Q: The target is a DUF2007 domain-containing protein from Roseibacillus: MKELFRHHDHAKVGLLESILTEAGIEIFLRNRNLTMSGLSEIPIPEFYPAICVVNEEDEERALQIVSTFLEDEKRPLGEDWTCPSCKESVPDSMSECWNCQTAAEPVG

The starting antibody Fv, with its heavy (H:) and light (L:) chains each numbered sequentially, is: VH: EVQLVESGGGLVQPGGSLRLSCAASGFTSRVPMMHWVRQAPGKGLEWVASILLGPGDTYYADSVKGRFTISADTSKNTAYLQMNSLRAEDTAVYYCARHGHYNEIYWGQGTLVTVSS VL: DIQMTQSPSSLSASVGDRVTITCRASQRVYSNNGFAWYQQKPGKAPKLLIYSASSLASGVPSRFSGSRSGTDFTLTISSLQPEDFATYYCQQVHRYGTKTFGQGTKVEIK

A: Every structure and binding outcome here is computed, not measured in an experiment.

Q: What does H:serine 29 to histidine do?

A: It is predicted to be neutral, so the starting design remains the running best. In CDR-H1, H:Ser29 makes no lasting contact, whereas the larger histidine reaches target Leu15. Neighbouring H:Arg30 also settles against target Asp72, but these additions make little difference.

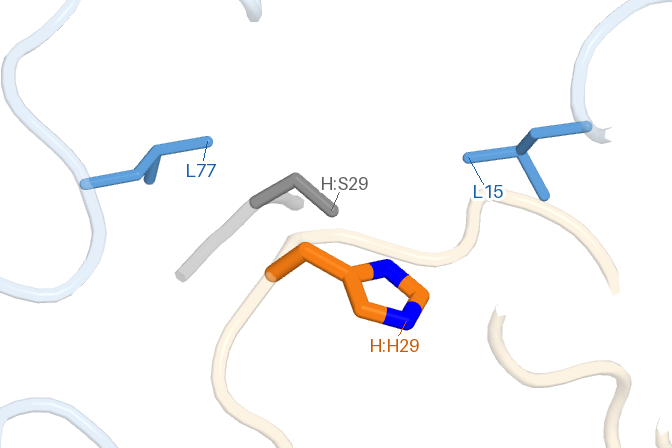
H:serine 29 to histidine near target Leu15 and Leu77, with old side chains gray, new ones orange and target residues blue. Dashes in these pictures mark polar contacts in a single prediction; the text counts only contacts that most of the models share.

Q: What about H:glycine 100 to leucine, L:serine 52 to arginine, L:serine 55 to glutamine and L:lysine 99 to isoleucine together?

A: Computed binding goes down, and the set is dropped. The model cannot place this variant reliably. The glycine and serines had no stable contacts, but L:Lys99 in CDR-L3 formed a salt bridge with target Glu22 and a hydrogen bond to its backbone. Isoleucine's side chain can do neither, a plausible cause, though no mutation is isolated.

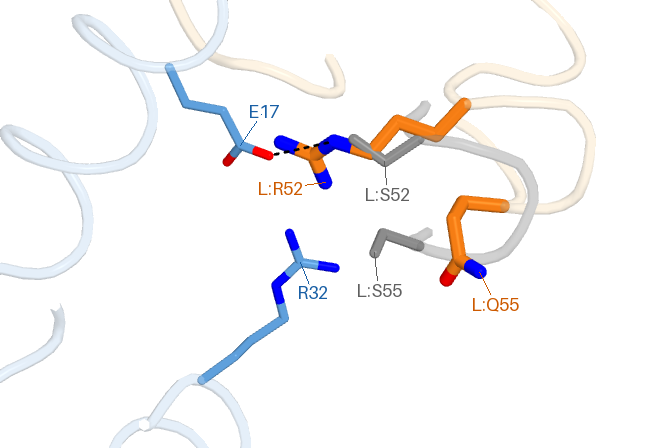
L:serine 52 to arginine and L:serine 55 to glutamine, with target Glu17 and Arg32.

Q: And H:leucine 52 to proline with L:valine 93 to glycine?

A: The pair scores far below the running best and is discarded. H:Leu52 in CDR-H2 rested against target Ile65, and L:Val93 in CDR-L3 against target Glu22. Proline constrains the backbone and glycine removes a side chain, so either could undermine the fit. No dependable pose emerges to tell them apart.

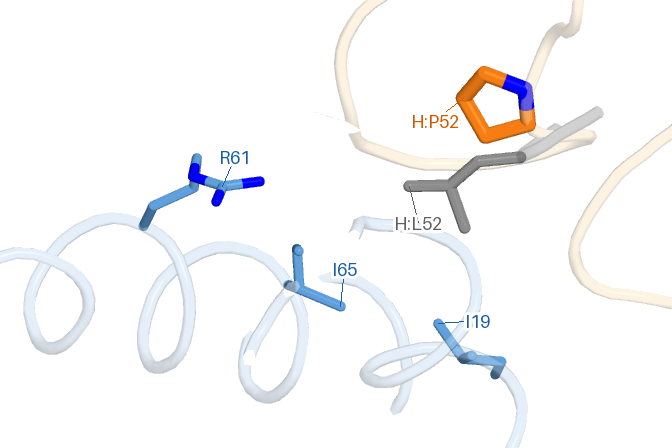
H:leucine 52 to proline, with target Ile19, Arg61 and Ile65.

Q: How does a step combining H:leucine 52 to histidine, H:glycine 54 to tyrosine, L:valine 93 to glycine and L:tyrosine 96 to glycine fare?

A: It is expected to be a weaker binder and is not kept. H:Tyr54 covers target Thr68, Phe69 and Asp72 and hydrogen-bonds to that aspartate, where glycine only grazed Thr68. H:Arg30 gains a salt bridge to Asp72 too. H:His52 trades target Ile65 for Glu22, while position L:96 stays marginal.

However, L:Gly93 and H:His35 lose contact with target Glu22, and L:Lys99 loses its hydrogen bond to that residue's backbone. The losses around Glu22 may outweigh the gains.

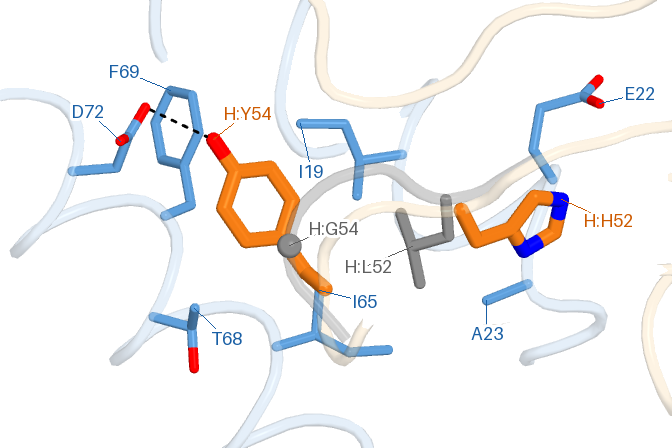
H:glycine 54 to tyrosine and H:leucine 52 to histidine, with target Glu22, Ile65, Thr68, Phe69 and Asp72.

Q: What happens with H:histidine 35 to asparagine and L:tyrosine 30 to arginine?

A: Computed binding hardly moves, so neither is retained. The smaller H:Asn35 keeps only a faint contact with target Glu22. In CDR-L1, L:Tyr30 skimmed target Glu26, whereas arginine forms a salt bridge with Glu57. L:Asn33 adds hydrogen bonds to target Thr21 and the Ile25 backbone. Gains and losses may cancel.

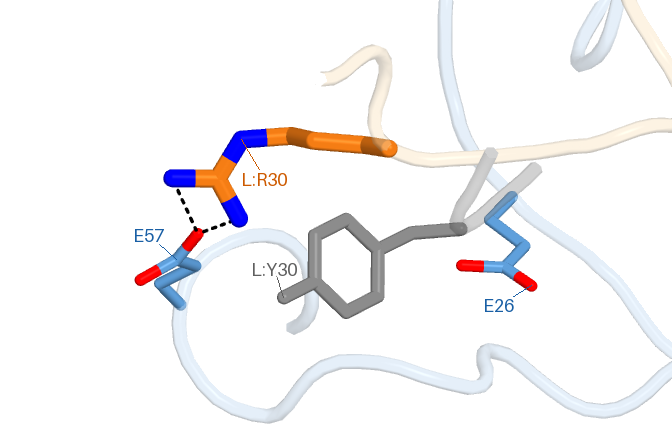
L:tyrosine 30 to arginine, with target Glu26 and Glu57.

Q: What about L:serine 31 to tryptophan with L:glycine 97 to arginine?

A: This variant is less likely to bind, by the model, and is set aside. L:Ser31 lay at the edge of target Glu26, and L:Gly97 just reached target Glu22, Ala23 and Gly24. Much bulkier side chains might crowd these spots, but the pose is too uncertain to confirm that.

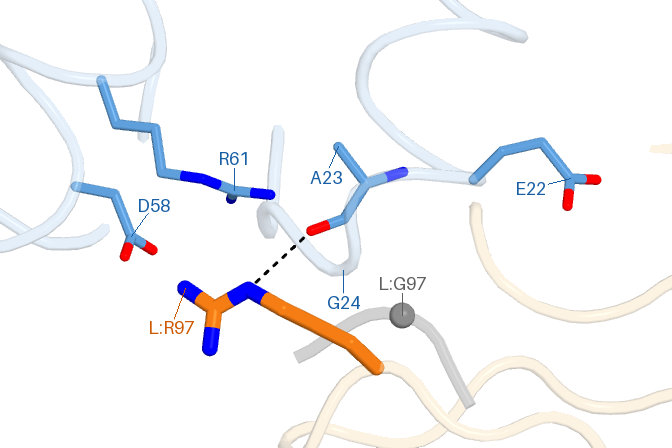
L:glycine 97 to arginine, with target Glu22, Ala23, Gly24, Asp58 and Arg61.

Q: Take H:arginine 30 to serine, H:proline 55 to asparagine, L:serine 55 to phenylalanine and L:glycine 97 to asparagine. What follows?

A: The combination is predicted to be strongly deleterious and goes no further. H:Arg30 hydrogen-bonded to the backbone of target Asp72, Arg75 and Pro76 and lay against Arg75 and Leu77, despite the like charge of Arg75. Serine is too short to do all this. The other replaced residues made little or no contact, so the arginine is the natural suspect, but its effect is not isolated and the model finds no convincing pose.

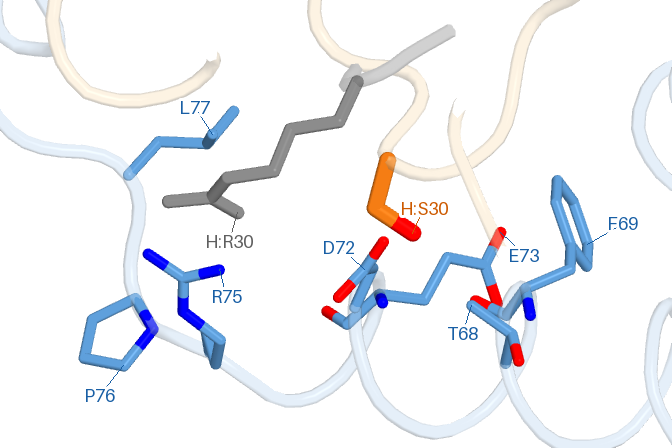
H:arginine 30 to serine, overlaid on the earlier pose, with target Asp72, Arg75, Pro76 and Leu77.

Q: And L:asparagine 33 to aspartate with L:lysine 99 to histidine?

A: Computed binding falls, and both are dropped. L:Asn33 hydrogen-bonded to the backbone of target Ile27. Aspartate lacks its side-chain donor and brings negative charge toward an acidic surface. Histidine, shorter than lysine and mostly uncharged, is a poorer partner for target Glu22. Either could matter, and the variant's placement is unresolved.

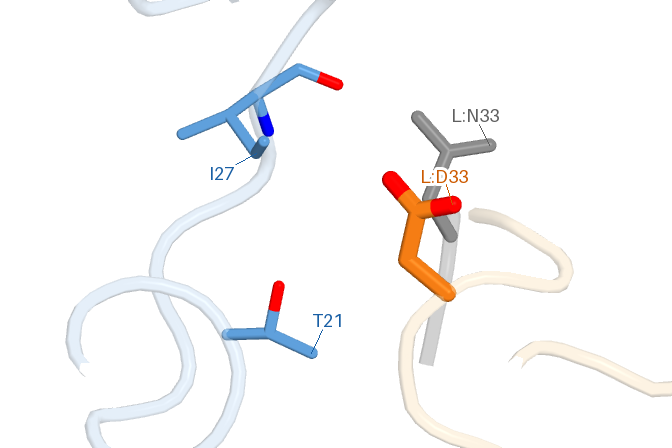
L:asparagine 33 to aspartate, with target Thr21 and Ile27.

Q: What does L:tyrosine 51 to glutamine do alone?

A: It scores level with the running best, which stands. This framework tyrosine only brushed target Arg32, and glutamine makes no lasting contact. Elsewhere, H:Tyr102 gains target Glu17 and H:Arg30 loses Leu77. The ring seems to contribute little.

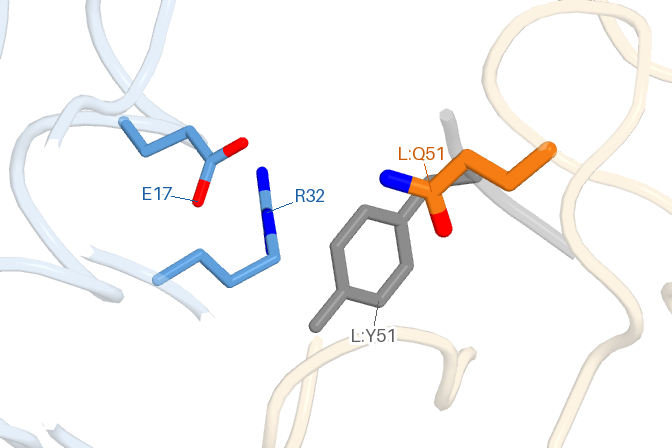
L:tyrosine 51 to glutamine, with target Glu17 and Arg32.

Q: What about H:methionine 33 to valine?

A: It is predicted to be beneficial and becomes the running best. In CDR-H1, methionine contacted target Glu22, while valine meets both Glu22 and Ile19. A compact, branched hydrophobic group probably fits this helix face better than a long, flexible one. H:Arg30 also gains a salt bridge to target Asp72 while losing Leu77, and L:Asn33 adds hydrogen bonds to target Thr21 and the Ile25 backbone.

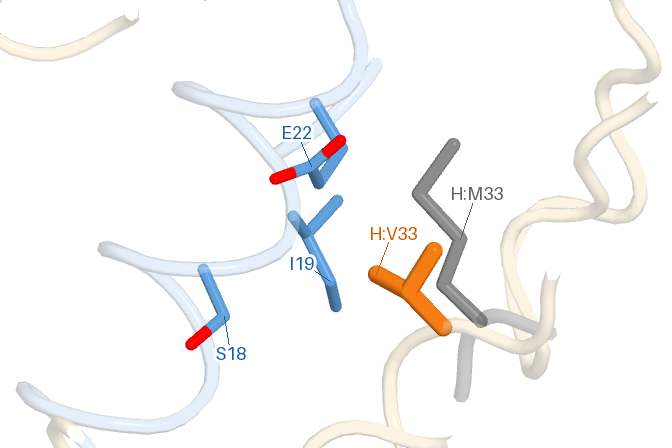
H:methionine 33 to valine, with the earlier binder overlaid on the variant's pose, beside target Ser18, Ile19 and Glu22.

Q: And L:valine 93 to glutamine?

A: It scores far below the running best, so valine stays. The valine sat against target Glu22, and with the longer, polar glutamine the model no longer settles on a pose. Both earlier variants with glycine here also scored lower, albeit alongside other mutations. A small hydrophobic side chain appears to suit this site.

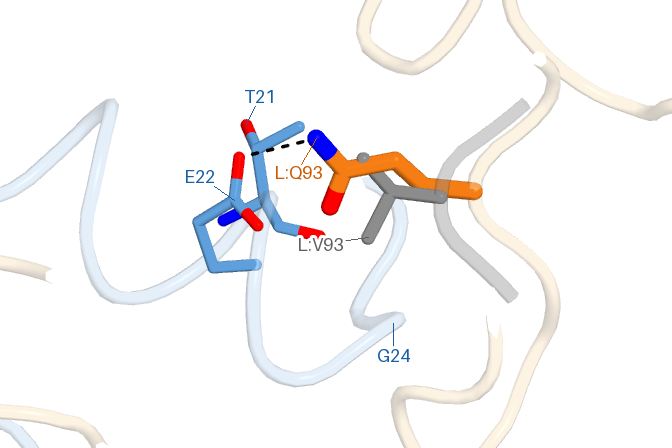
L:valine 93 to glutamine, with target Thr21, Glu22 and Gly24.

Q: How does H:serine 29 to histidine fare when paired with L:serine 52 to phenylalanine?

A: Computed binding goes up, and both join the running best. In CDR-L2, L:Phe52 lies against target Glu17, which serine did not engage, while H:His29 makes no stable contact. H:Arg30 gains a salt bridge to target Glu73, H:Leu52 meets Glu22, and H:Pro55 meets Phe69. Meanwhile, H:Val33 loses target Ile19, H:Tyr102 loses His10, and L:Asn33 loses its bond to Ile27.

Since the histidine was neutral earlier, the phenylalanine is the likelier contributor, perhaps by covering the glutamate's carbon chain, but it is not tested alone.

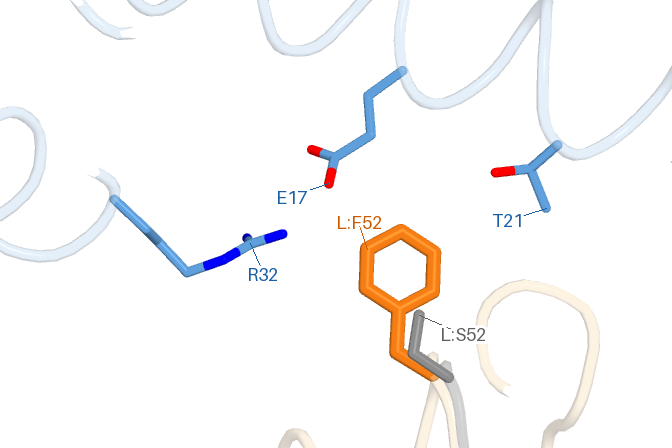
L:serine 52 to phenylalanine, with target Glu17, Thr21 and Arg32.

Q: What comes of H:proline 32 to asparagine, H:glutamate 104 to arginine, L:arginine 95 to lysine and L:tyrosine 96 to aspartate?

A: The variant is expected to be a stronger binder, and all four are carried forward. H:Pro32 lay against target Leu15, Ile19 and Phe69, but asparagine only grazes the first two. L:Lys95 gives up arginine's salt bridges to target Glu57 and Asp58, and L:Asp96 loses tyrosine's faint contacts with Ala23 and Gly24. The pose shifts, and H:His29 takes over target Leu15, Phe69 and Glu73 from H:Arg30.

Position H:104 makes no lasting contact either way, though its new positive charge might suit the acidic target. The contacts do not clearly explain the gain, and no single mutation can be credited.

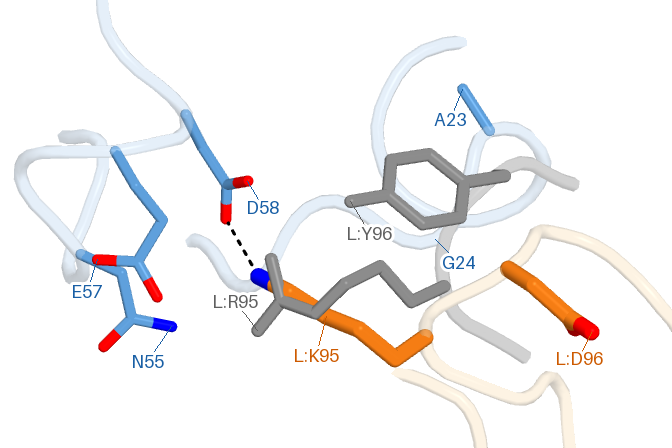
L:arginine 95 to lysine and L:tyrosine 96 to aspartate, with target Ala23, Gly24, Asn55, Glu57 and Asp58.

Q: What does H:aspartate 57 to asparagine do?

A: The prediction is neutral, and aspartate stays. Removing this CDR-H2 charge breaks a salt bridge with target Arg61 and leaves no stable contact. The bridge apparently adds little, perhaps because water competes for both partners.

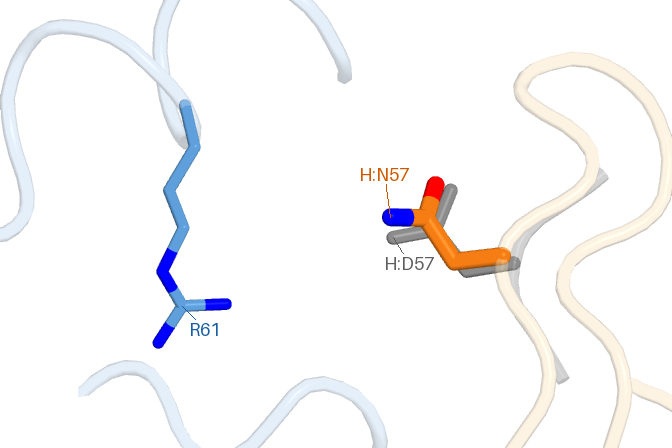
H:aspartate 57 to asparagine, with target Arg61.

Q: And L:asparagine 33 to tyrosine?

A: Computed binding is about the same, so the running best is unchanged. Asparagine lay against target Glu26 and Ile27 and hydrogen-bonded to the Ile27 backbone. Tyrosine instead rests on Ile27 and Phe28, and its aromatic contact may make up for the lost bond.

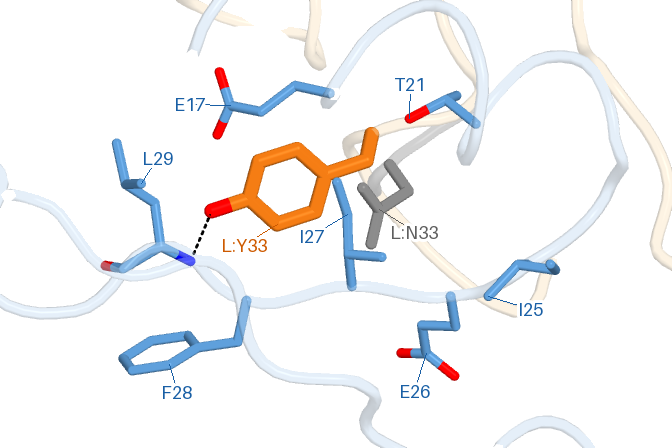
L:asparagine 33 to tyrosine, with target Glu26, Ile27 and Phe28.

Q: Which design is best overall?

A: The one carrying H:His29, H:Asn32, H:Val33, H:Arg104, L:Phe52, L:Lys95 and L:Asp96. It scores far above the start, and its predicted interface is confident. Its sequence is: VH: EVQLVESGGGLVQPGGSLRLSCAASGFTHRVNVMHWVRQAPGKGLEWVASILLGPGDTYYADSVKGRFTISADTSKNTAYLQMNSLRAEDTAVYYCARHGHYNRIYWGQGTLVTVSS VL: DIQMTQSPSSLSASVGDRVTITCRASQRVYSNNGFAWYQQKPGKAPKLLIYFASSLASGVPSRFSGSRSGTDFTLTISSLQPEDFATYYCQQVHKDGTKTFGQGTKVEIK

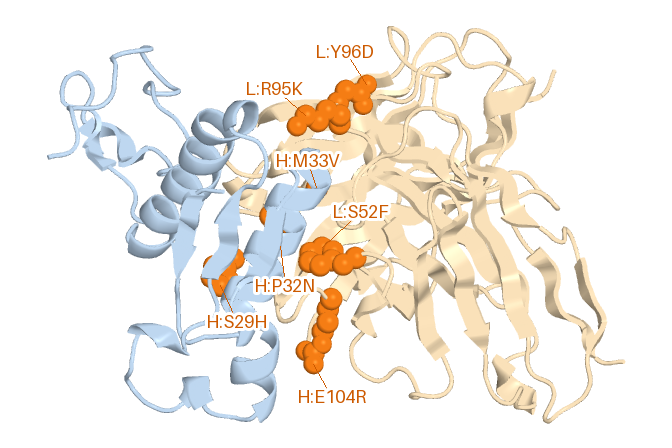
The final complex, with the target pale blue, the binder pale orange and side chains that differ from the start as orange spheres.

Q: What does this target want from a binder?

A: The predictions favor a close fit around target Glu22: compact hydrophobic side chains at H:33 and L:93, lysine at L:99 for the charge, and H:His35 and H:His99 alongside. Along the same helix, they favor a design with aromatic L:Phe52 over target Glu17 and Thr21, and H:His101, H:Tyr102 and H:Asn103 covering the stretch from His10 to Glu17.

Nearby, H:Arg30 supplies a long, positive hydrogen-bond donor for target Asp72 and the adjoining backbone, while H:His29 covers Leu15, Phe69 and Glu73. L:33 accepts asparagine or tyrosine, and the salt bridge from H:57 appears optional.

The clearest thing to avoid is glutamine at L:93. On evidence from combined mutations only, the predictions also disfavor glycine there, proline at H:52, replacing H:Arg30 or L:Lys99, aspartate at L:33, and enlarging L:Ser31 or L:Gly97. Extra contacts alone do not reliably raise computed binding, particularly when the fit around Glu22 loosens.